# Designing a minibinder against a PqqD family protein

The target is a PqqD family protein from Paenibacillus: MMYKLNARDFGWNKIDEDFVVFTMTDEKYHVFNETAKDLFEFIHVHEGCSIDDINNYFKQNYEIENQEQLSQDIKILLEQMQQIGMLYEIS

The starting design is an 82-residue minibinder: MKKRFESLYSPSPFIQTGEVDREYKEEALRLVREEFGDSEESYRLYRYLLQVVAFAEAARKRRKGKKVKVEEIFEEFLRRLQ

Folding the sequences together gives this model.
Amino acid sequence: MMYKLNARDFGWNKIDEDFVVFTMTDEKYHVFNETAKDLFEFIHVHEGCSIDDINNYFKQNYEIENQEQLSQDIKILLEQMQQIGMLYEIS
Amino acid sequence: MKKRFESLYSPSPFIQTGEVDREYKEEALRLVREEFGDSEESYRLYRYLLQVVAFAEAARKRRKGKKVKVEEIFEEFLRRLQ
């Protein structure tokens, strides 16, 4: 299973310390924390990345206290990005 | 040096969704329609303008700054079209 961005459907900008996404269809804005921004950037650079690719990236680059919590939070974050229309799955 | 993972259970969620104030949307649409008429191209320009307004509003709310000045953003938007 792979995740890709719907690049036509949103814009983004970094404003000072904030990362902000605007979704065209519903005309809403979304402020990303550092973790969400990093996941977005990872998916943006690596077209067709899997959940395993994402988990490995975070394990290598972040302080992780709880590996089960990491996996659950990544799934939740991916679902949030899908729900706002930024992301889609390819089987 | 590793970054700190900010989980869903931290004080701040991963993603905080906001809506652009209706007043700002109405003003942005009005300004575009007055300048360019009512068309598909005007609606596309409206969405680009609204994107800039949304970024300004997000910054304002996080910094507790002054209200977004849609007319000023629109005037700069027009200057960049020339």
């Amino acid at each position: 299973m792979m995740y890709k961005l719907n690049a036509r459907d949103f814009g983004w900008n970094k404003i000072d310390e904030d990362f902000v996404v605007f979704t065209m269809t519903d005309e809403k804005y979304h402020v990303f924390n550092e973790t969400a921004k990093d996941l977005f950037e990872f998916i943006h650079v690596h077209e067709g990345c899997s959940i395993d690719d994402i988990n490995n990236y975070f394990k290598q680059n972040y302080e992780i206290e709880n590996q089960e919590q990491l996996s659950q939070d990544i799934k939740i974050l991916l679902e949030q990005m899908q729900q706002i229309g930024m992301l889609y799955e390819i089987s | 040096m590793k970054k700190r993972f900010e989980s869903l259970y931290s004080p701040s969620p991963f993603i905080q969704t906001g809506e652009v104030d209706r007043e700002y949307k109405e003003e942005a649409l009005r300004l575009v329609r007055e300048e360019f008429g009512d068309s598909e191209e005007s609606y596309r320009l409206y969405r680009y303008l609204l994107q800039v307004v949304a970024f300004a509003e997000a910054a304002r709310k996080r910094r507790k700054g002054k209200k977004v000045k849609v007319e000023e953003i629109f005037e700069e938007f027009l200057r960049r079209l020339q």

All structures and binding effects described here are computed estimates that only experiments could confirm.

## The site

The binder meets the target in three regions. Its N-terminal loop lies against the target's helices, with binder F5 among target T35, F58, Y62, L70 and D73, and binder K3 in a salt bridge with target D38. Next, binder residues 14 to 18 run along the edge of the target's sheet, making backbone hydrogen bonds with target N33, V31 and Y29. Finally, the binder's second helix crosses the face of that sheet, covering target I15, V20, F22 and Y29 and offering polar groups to target E27.

Each mutant is built on the best design so far, called the reference, and compared with it. Edits always refer to binder positions, and the first reference is the starting design.

## Mutant 1: Q16R

Q16R leaves predicted binding about the same. Position 16 lies in the binder's strand, where glutamine pairs with target V31 through a backbone hydrogen bond. Arginine keeps that bond, which uses atoms common to both residues, and its positive charge finds no partner on the target. The edit is not kept.

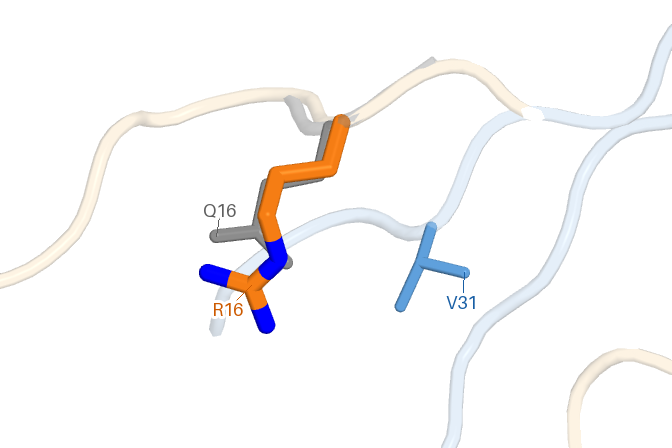
Binder edit Q16R beside target V31, with the old side chain in gray, the new one in orange and target residues in blue. Only one of the repeated predictions is pictured each time, with dashes for its possible hydrogen bonds; the description keeps to bonds found in a majority of the models.

## Mutant 2: A54L

With A54L, the modelled interaction gets weaker. Alanine 54, on the binder's second helix, rests against target F22 and Y29, and leucine touches the same two rings. Nearby, however, binder A58 loses contact with target V20 and Y29, and binder Y43 loses its hydrogen bond to target E27. A new bond from binder E6 to the backbone of target E34 does not compensate. The larger side chain probably keeps the helix from settling closely onto the sheet. Alanine stays.

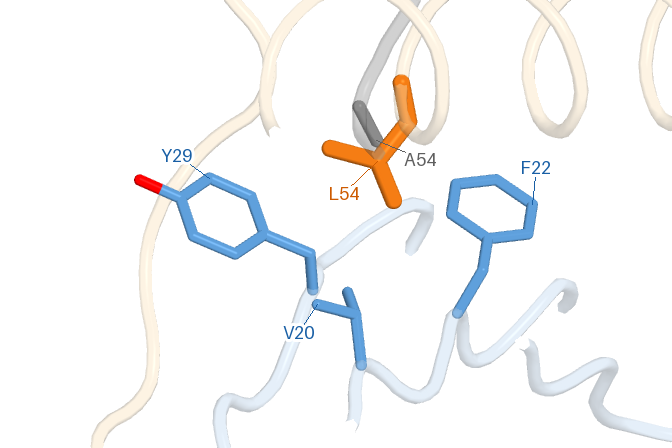
Binder edit A54L with target V20, F22 and Y29.

## Mutant 3: T17S

T17S makes no appreciable difference to predicted binding. In the binder's strand, threonine lies against target K28 and H30 and hydrogen-bonds to the histidine. Serine retains the hydroxyl and both interactions with H30, but lacks the methyl group and loses K28. That contact appears to be worth little. The reference is unchanged.

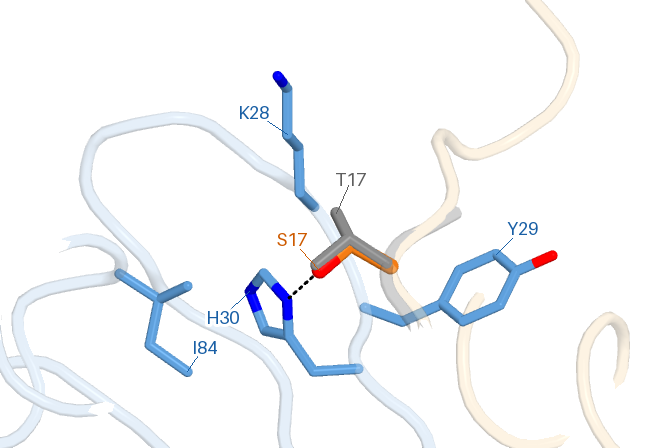
Binder edit T17S with target K28, Y29, H30 and I84.

## Mutant 4: S7Y

The S7Y mutant is expected to bind about as well as the reference. Serine 7, in the N-terminal loop, only grazes target D73. Tyrosine reaches further, lying against target Q69 and hydrogen-bonding to the backbone of target E65. Polar groups at a surface already interact well with water, which may explain why these extra contacts bring no net gain. Serine is retained.

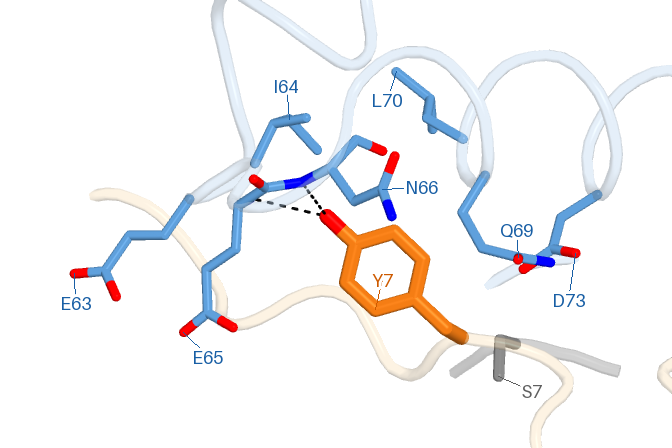
Binder edit S7Y with the target segment E63 to N66 and target Q69, L70 and D73.

## Mutant 5: E6F

Predicted binding holds steady with E6F. The glutamate in the binder's loop hydrogen-bonds to target N33, while its backbone bonds to target T35. Phenylalanine gives up the first bond, keeps the second and leans on target E34. Tolerance of such different side chains suggests that the backbone supplies the useful interaction here. The edit is dropped.

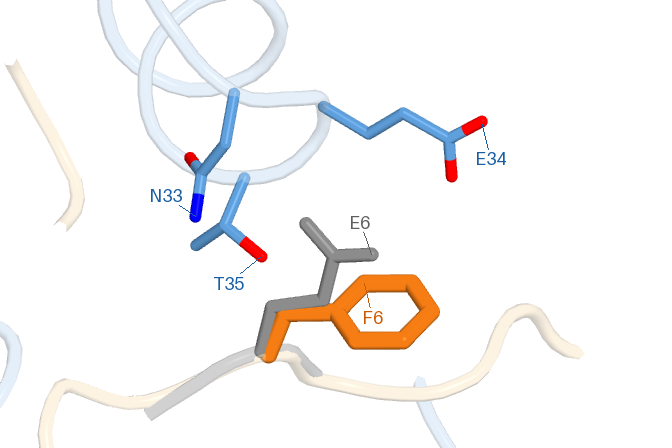
Binder edit E6F with target N33, E34 and T35.

## Mutant 6: G18V

G18V makes predicted binding stronger. Glycine 18 ends the binder's strand and pairs with the backbone of target Y29, but has no side chain to offer. Valine preserves the pairing and adds nonpolar contact with that tyrosine. Two other binder residues also engage target Y29 now: V20 settles against it and E57 forms a hydrogen bond.

The gain plausibly has two sources. Valine helps cover an aromatic side chain, and, being beta-branched, it favors strand geometry far more than flexible glycine does. This mutant becomes the reference.

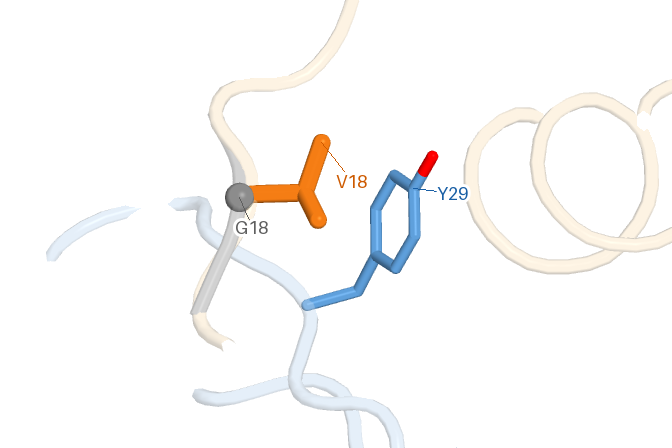
Binder edit G18V beside target Y29.

## Mutant 7: R47L/E57Q

Together, R47L and E57Q give a stronger modelled interaction. Both sit on the second helix. Arginine 47 touches target M24, hydrogen-bonds to the backbone of target M24 and T25, and forms a salt bridge with target E27. Leucine gives up the polar bonds and simply fits against M24 and E27. At binder position 57, glutamine stays against target Y29 but loses the glutamate's hydrogen bond to it.

The design thus improves while shedding polar interactions. Leucine may suit the methionine better, and neutral side chains cost less to remove from water than charged ones. Neither edit is tested alone, so the credit belongs to the pair. Both join G18V in the new reference.

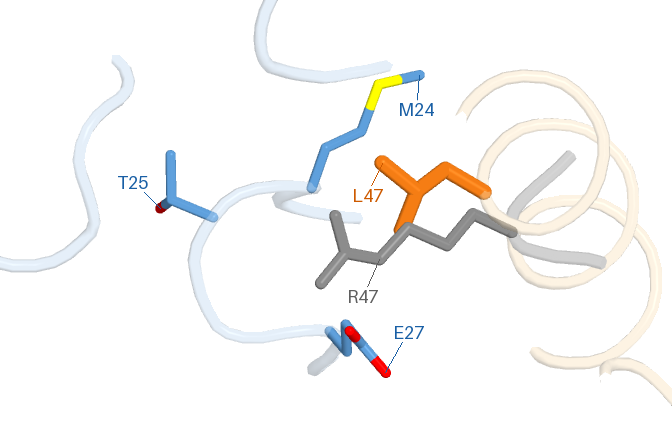
Binder edit R47L with target M24, T25 and E27.

## Mutant 8: R4E/Q16R

R4E/Q16R has no clear effect on predicted binding. Arginine 4, in the binder's loop, merely brushes target Y62 and E63, and glutamate brushes only Y62, so the charge reversal falls at the fringe of the interface. Arginine 16 keeps the backbone bond to target V31 and now also lies against it. Neither edit is carried forward.

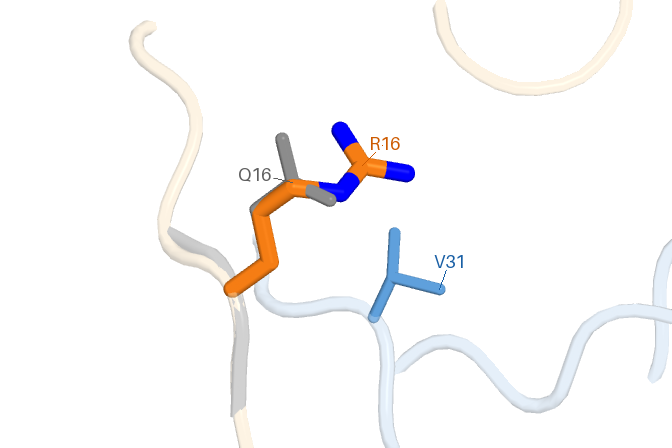
Binder edit Q16R beside target V31.

## Mutant 9: Y43N/A54V

The Y43N/A54V mutant is expected to be a weaker binder. On the second helix, tyrosine 43 hydrogen-bonds to target E27, whereas the shorter asparagine makes no lasting contact. Valine 54 touches target F22 and Y29, as alanine does. Elsewhere, binder L47 loses target M24, and binder V20 shifts from target Y29 to K28.

The two edits cannot be separated here, but the result echoes A54L and fits the idea that position 54 has little spare room. Valine is also a poorer helix former than alanine. Both edits are discarded.

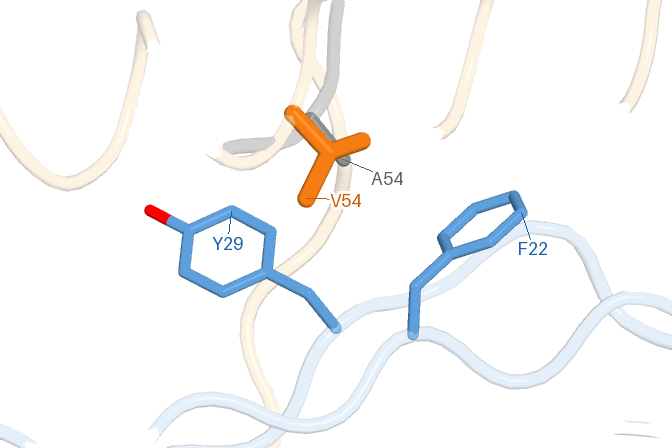
Binder edit A54V with target F22 and Y29.

## Mutant 10: Q16R

Made alone on the current reference, Q16R leaves the modelled interaction essentially unchanged. The backbone bond to target V31 persists, and arginine adds some contact with that valine. This apparently contributes little, and glutamine stays.

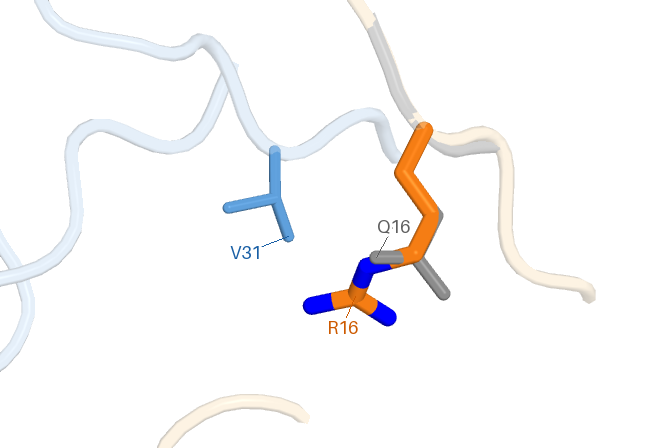
Binder edit Q16R next to target V31.

## Mutant 11: L47F

Predicted binding is weaker with L47F. Leucine 47 touches both target M24 and E27, but phenylalanine retains only E27. Binder Y43 also loses its hydrogen bond to target E27, and binder V20 leaves target Y29. Both side chains are hydrophobic, so shape is the likely problem: a broad, rigid ring may be unable to nestle beside the methionine as leucine does. Leucine is retained.

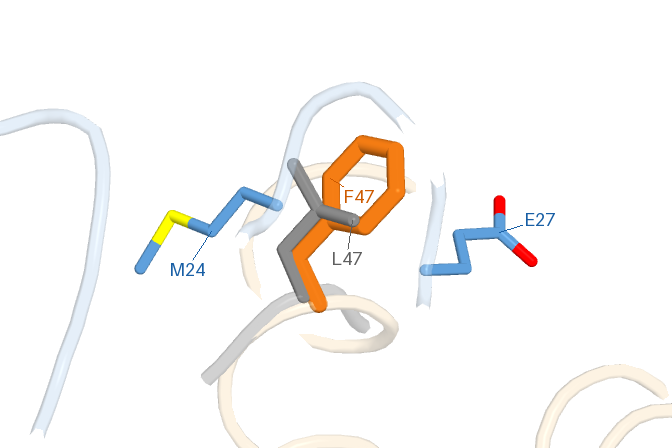
Binder edit L47F with target M24 and E27.

## Mutant 12: E6Q/Q16R

E6Q/Q16R is expected to bind much like the reference. In that reference, binder E6 makes only its backbone bond to target T35. Glutamine keeps it, lies against target N33, and adds hydrogen bonds involving target N33, E34 and T35. Arginine 16 again pairs with and touches target V31. The new bonds in the loop may simply replace bonds to water. Neither edit is adopted.

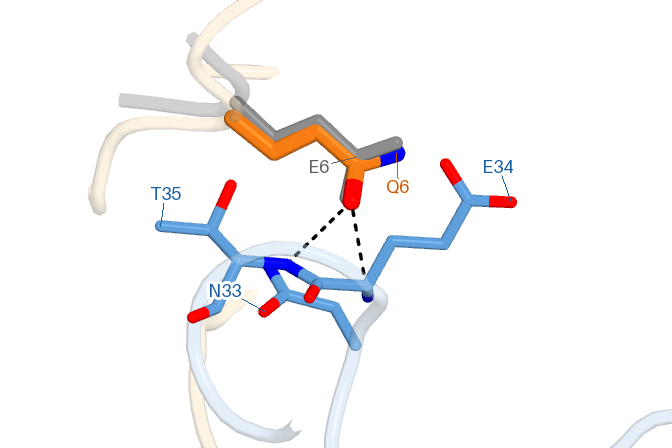
Binder edit E6Q with target N33, E34 and T35.

## Mutant 13: E6Q/T17S

Combining E6Q with T17S produces no real change in predicted binding. Glutamine 6 keeps the backbone bond to target T35, touches target N33 and bonds to the backbone of target E34 and T35. Serine 17 keeps the hydrogen bond to target H30 but loses threonine's packing against target K28 and H30, while binder V20 loses target Y29. Gains and losses may cancel, or each may be minor. The reference stands.

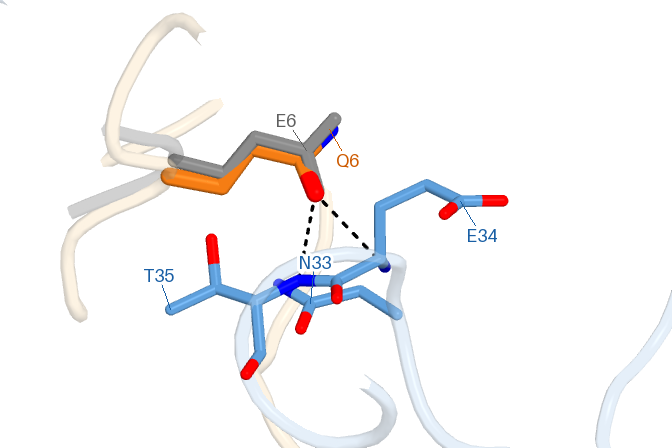
Binder edit E6Q beside target N33, E34 and T35.

## Mutant 14: L8P/Q16R

With L8P/Q16R, the modelled interaction stays about level. In the reference, loop residue L8 of the binder hardly reaches target N33. Proline instead sits against target D73 and I76, and binder F14 and I15 pick up target I76 and M81, respectively. Arginine 16 adds its contact with target V31 and keeps the backbone bond. The contacts do not explain why this extra packing goes unrewarded. Both edits are left behind.

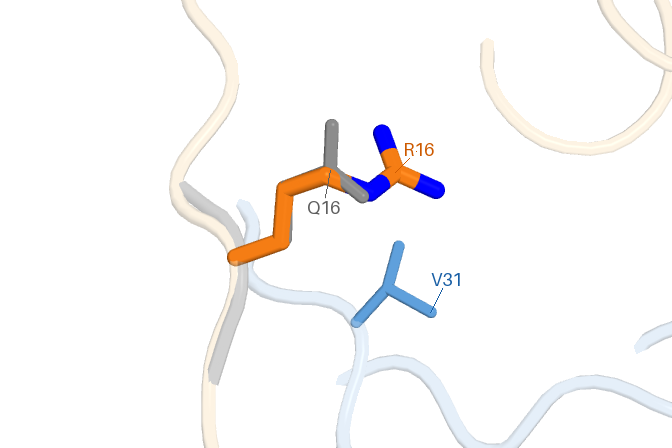
Binder edit Q16R with target V31.

## Mutant 15: R60A/K61R

R60A/K61R neither strengthens nor weakens predicted binding noticeably. Both positions lie late in the second helix, and neither holds a steady contact in the reference. Alanine 60 also makes none, and arginine 61 only skims target Y29. Far away, binder E6 gains contact with target N33 and a bond to the backbone of target T35, with no evident benefit. The pair is not kept.

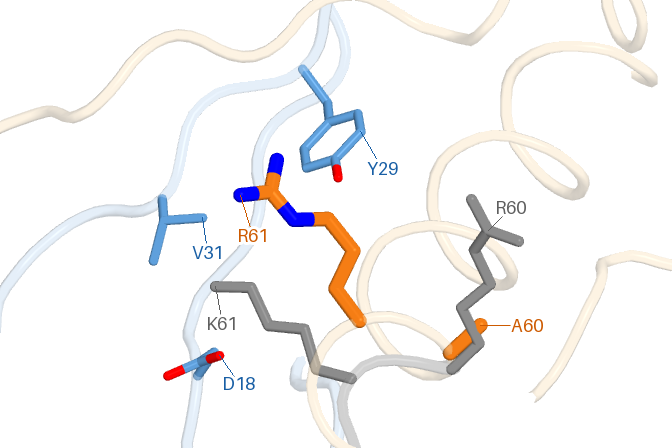
Binder edits K61R and R60A with target D18, Y29 and V31.

## Mutant 16: S12I/Y43S

Predicted binding is about the same with S12I/Y43S. Serine 12, in the binder's loop, has no regular target partner, and isoleucine scarcely meets target N33. Serine 43 loses the tyrosine's hydrogen bond to target E27 and makes no replacement. That bond therefore looks dispensable, which points to A54V as the likelier cause of the decline in mutant 9. The reference is unchanged.

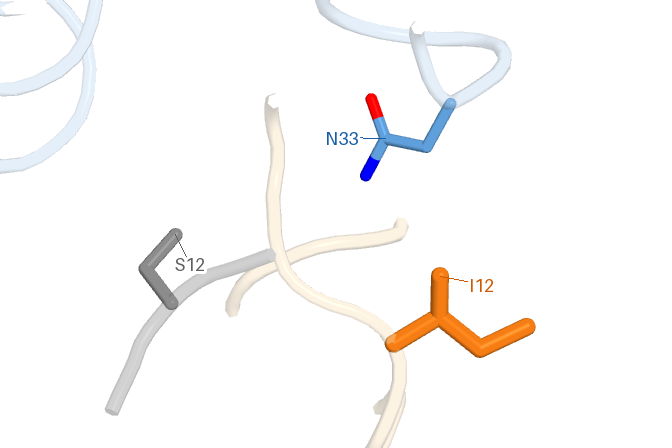
Binder edit S12I near target N33, with the old binder laid onto the new pose.

## Mutant 17: K61R

K61R alone leaves the expected binding strength where it was. Lysine 61 has no persistent contact, and arginine makes only a glancing one with target Y29. Binder V20 loses its contact with that tyrosine at no evident cost, as in mutant 13. Lysine stays.

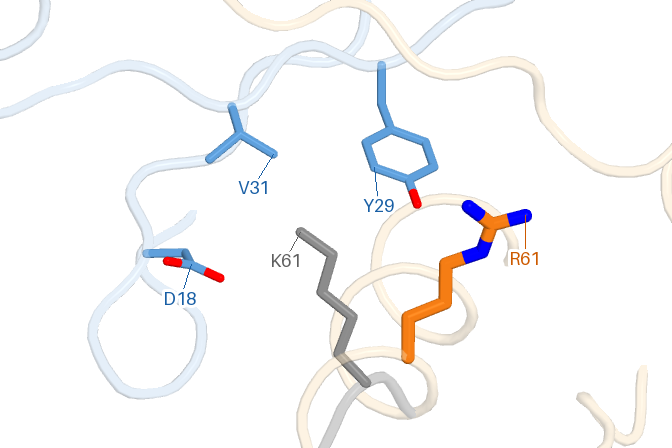
Binder edit K61R with target D18, Y29 and V31.

## The resulting design

The best design is mutant 7, carrying G18V/R47L/E57Q. Its modelled complex is a confident prediction, and it is expected to be a much stronger binder than the starting design.

Its sequence is: MKKRFESLYSPSPFIQTVEVDREYKEEALRLVREEFGDSEESYRLYLYLLQVVAFAQAARKRRKGKKVKVEEIFEEFLRRLQ

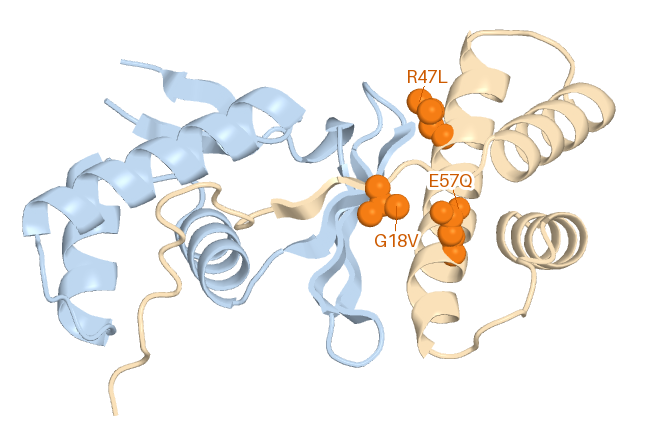
The whole final complex, with the target in pale blue, the binder in pale orange and the side chains that differ from the start as orange spheres.

## What this target wants from a binder

The predictions favor a strand paired with the target's sheet at Y29, V31 and N33, together with a helix lying close over target F22 and Y29. At binder position 18, valine is preferred to glycine, probably because it supports the strand and covers the tyrosine. On the helix, the models favor small alanine at 54 and leucine at 47, beside target M24, the latter in combination with glutamine at 57.

Large nonpolar binder residues fill out the modelled interface: F5 and F14 against the target's helices, I15 against target F32 and L77, and L50 and F55 on the sheet. Binder K3 pairs with target D38, E19 with target K28, and K25 and Y46 with target E27. None of these is edited, so their importance is inferred from the structure alone.

The predictions argue against extra bulk at binder position 54 and a phenylalanine ring at 47. The changes tried at 4, 6, 7, 8, 12, 16, 17, 60 and 61 are tolerated but bring no computed gain, even when they add hydrogen bonds. What the models appear to reward is a close fit of suitably sized side chains around target Y29, F22 and M24.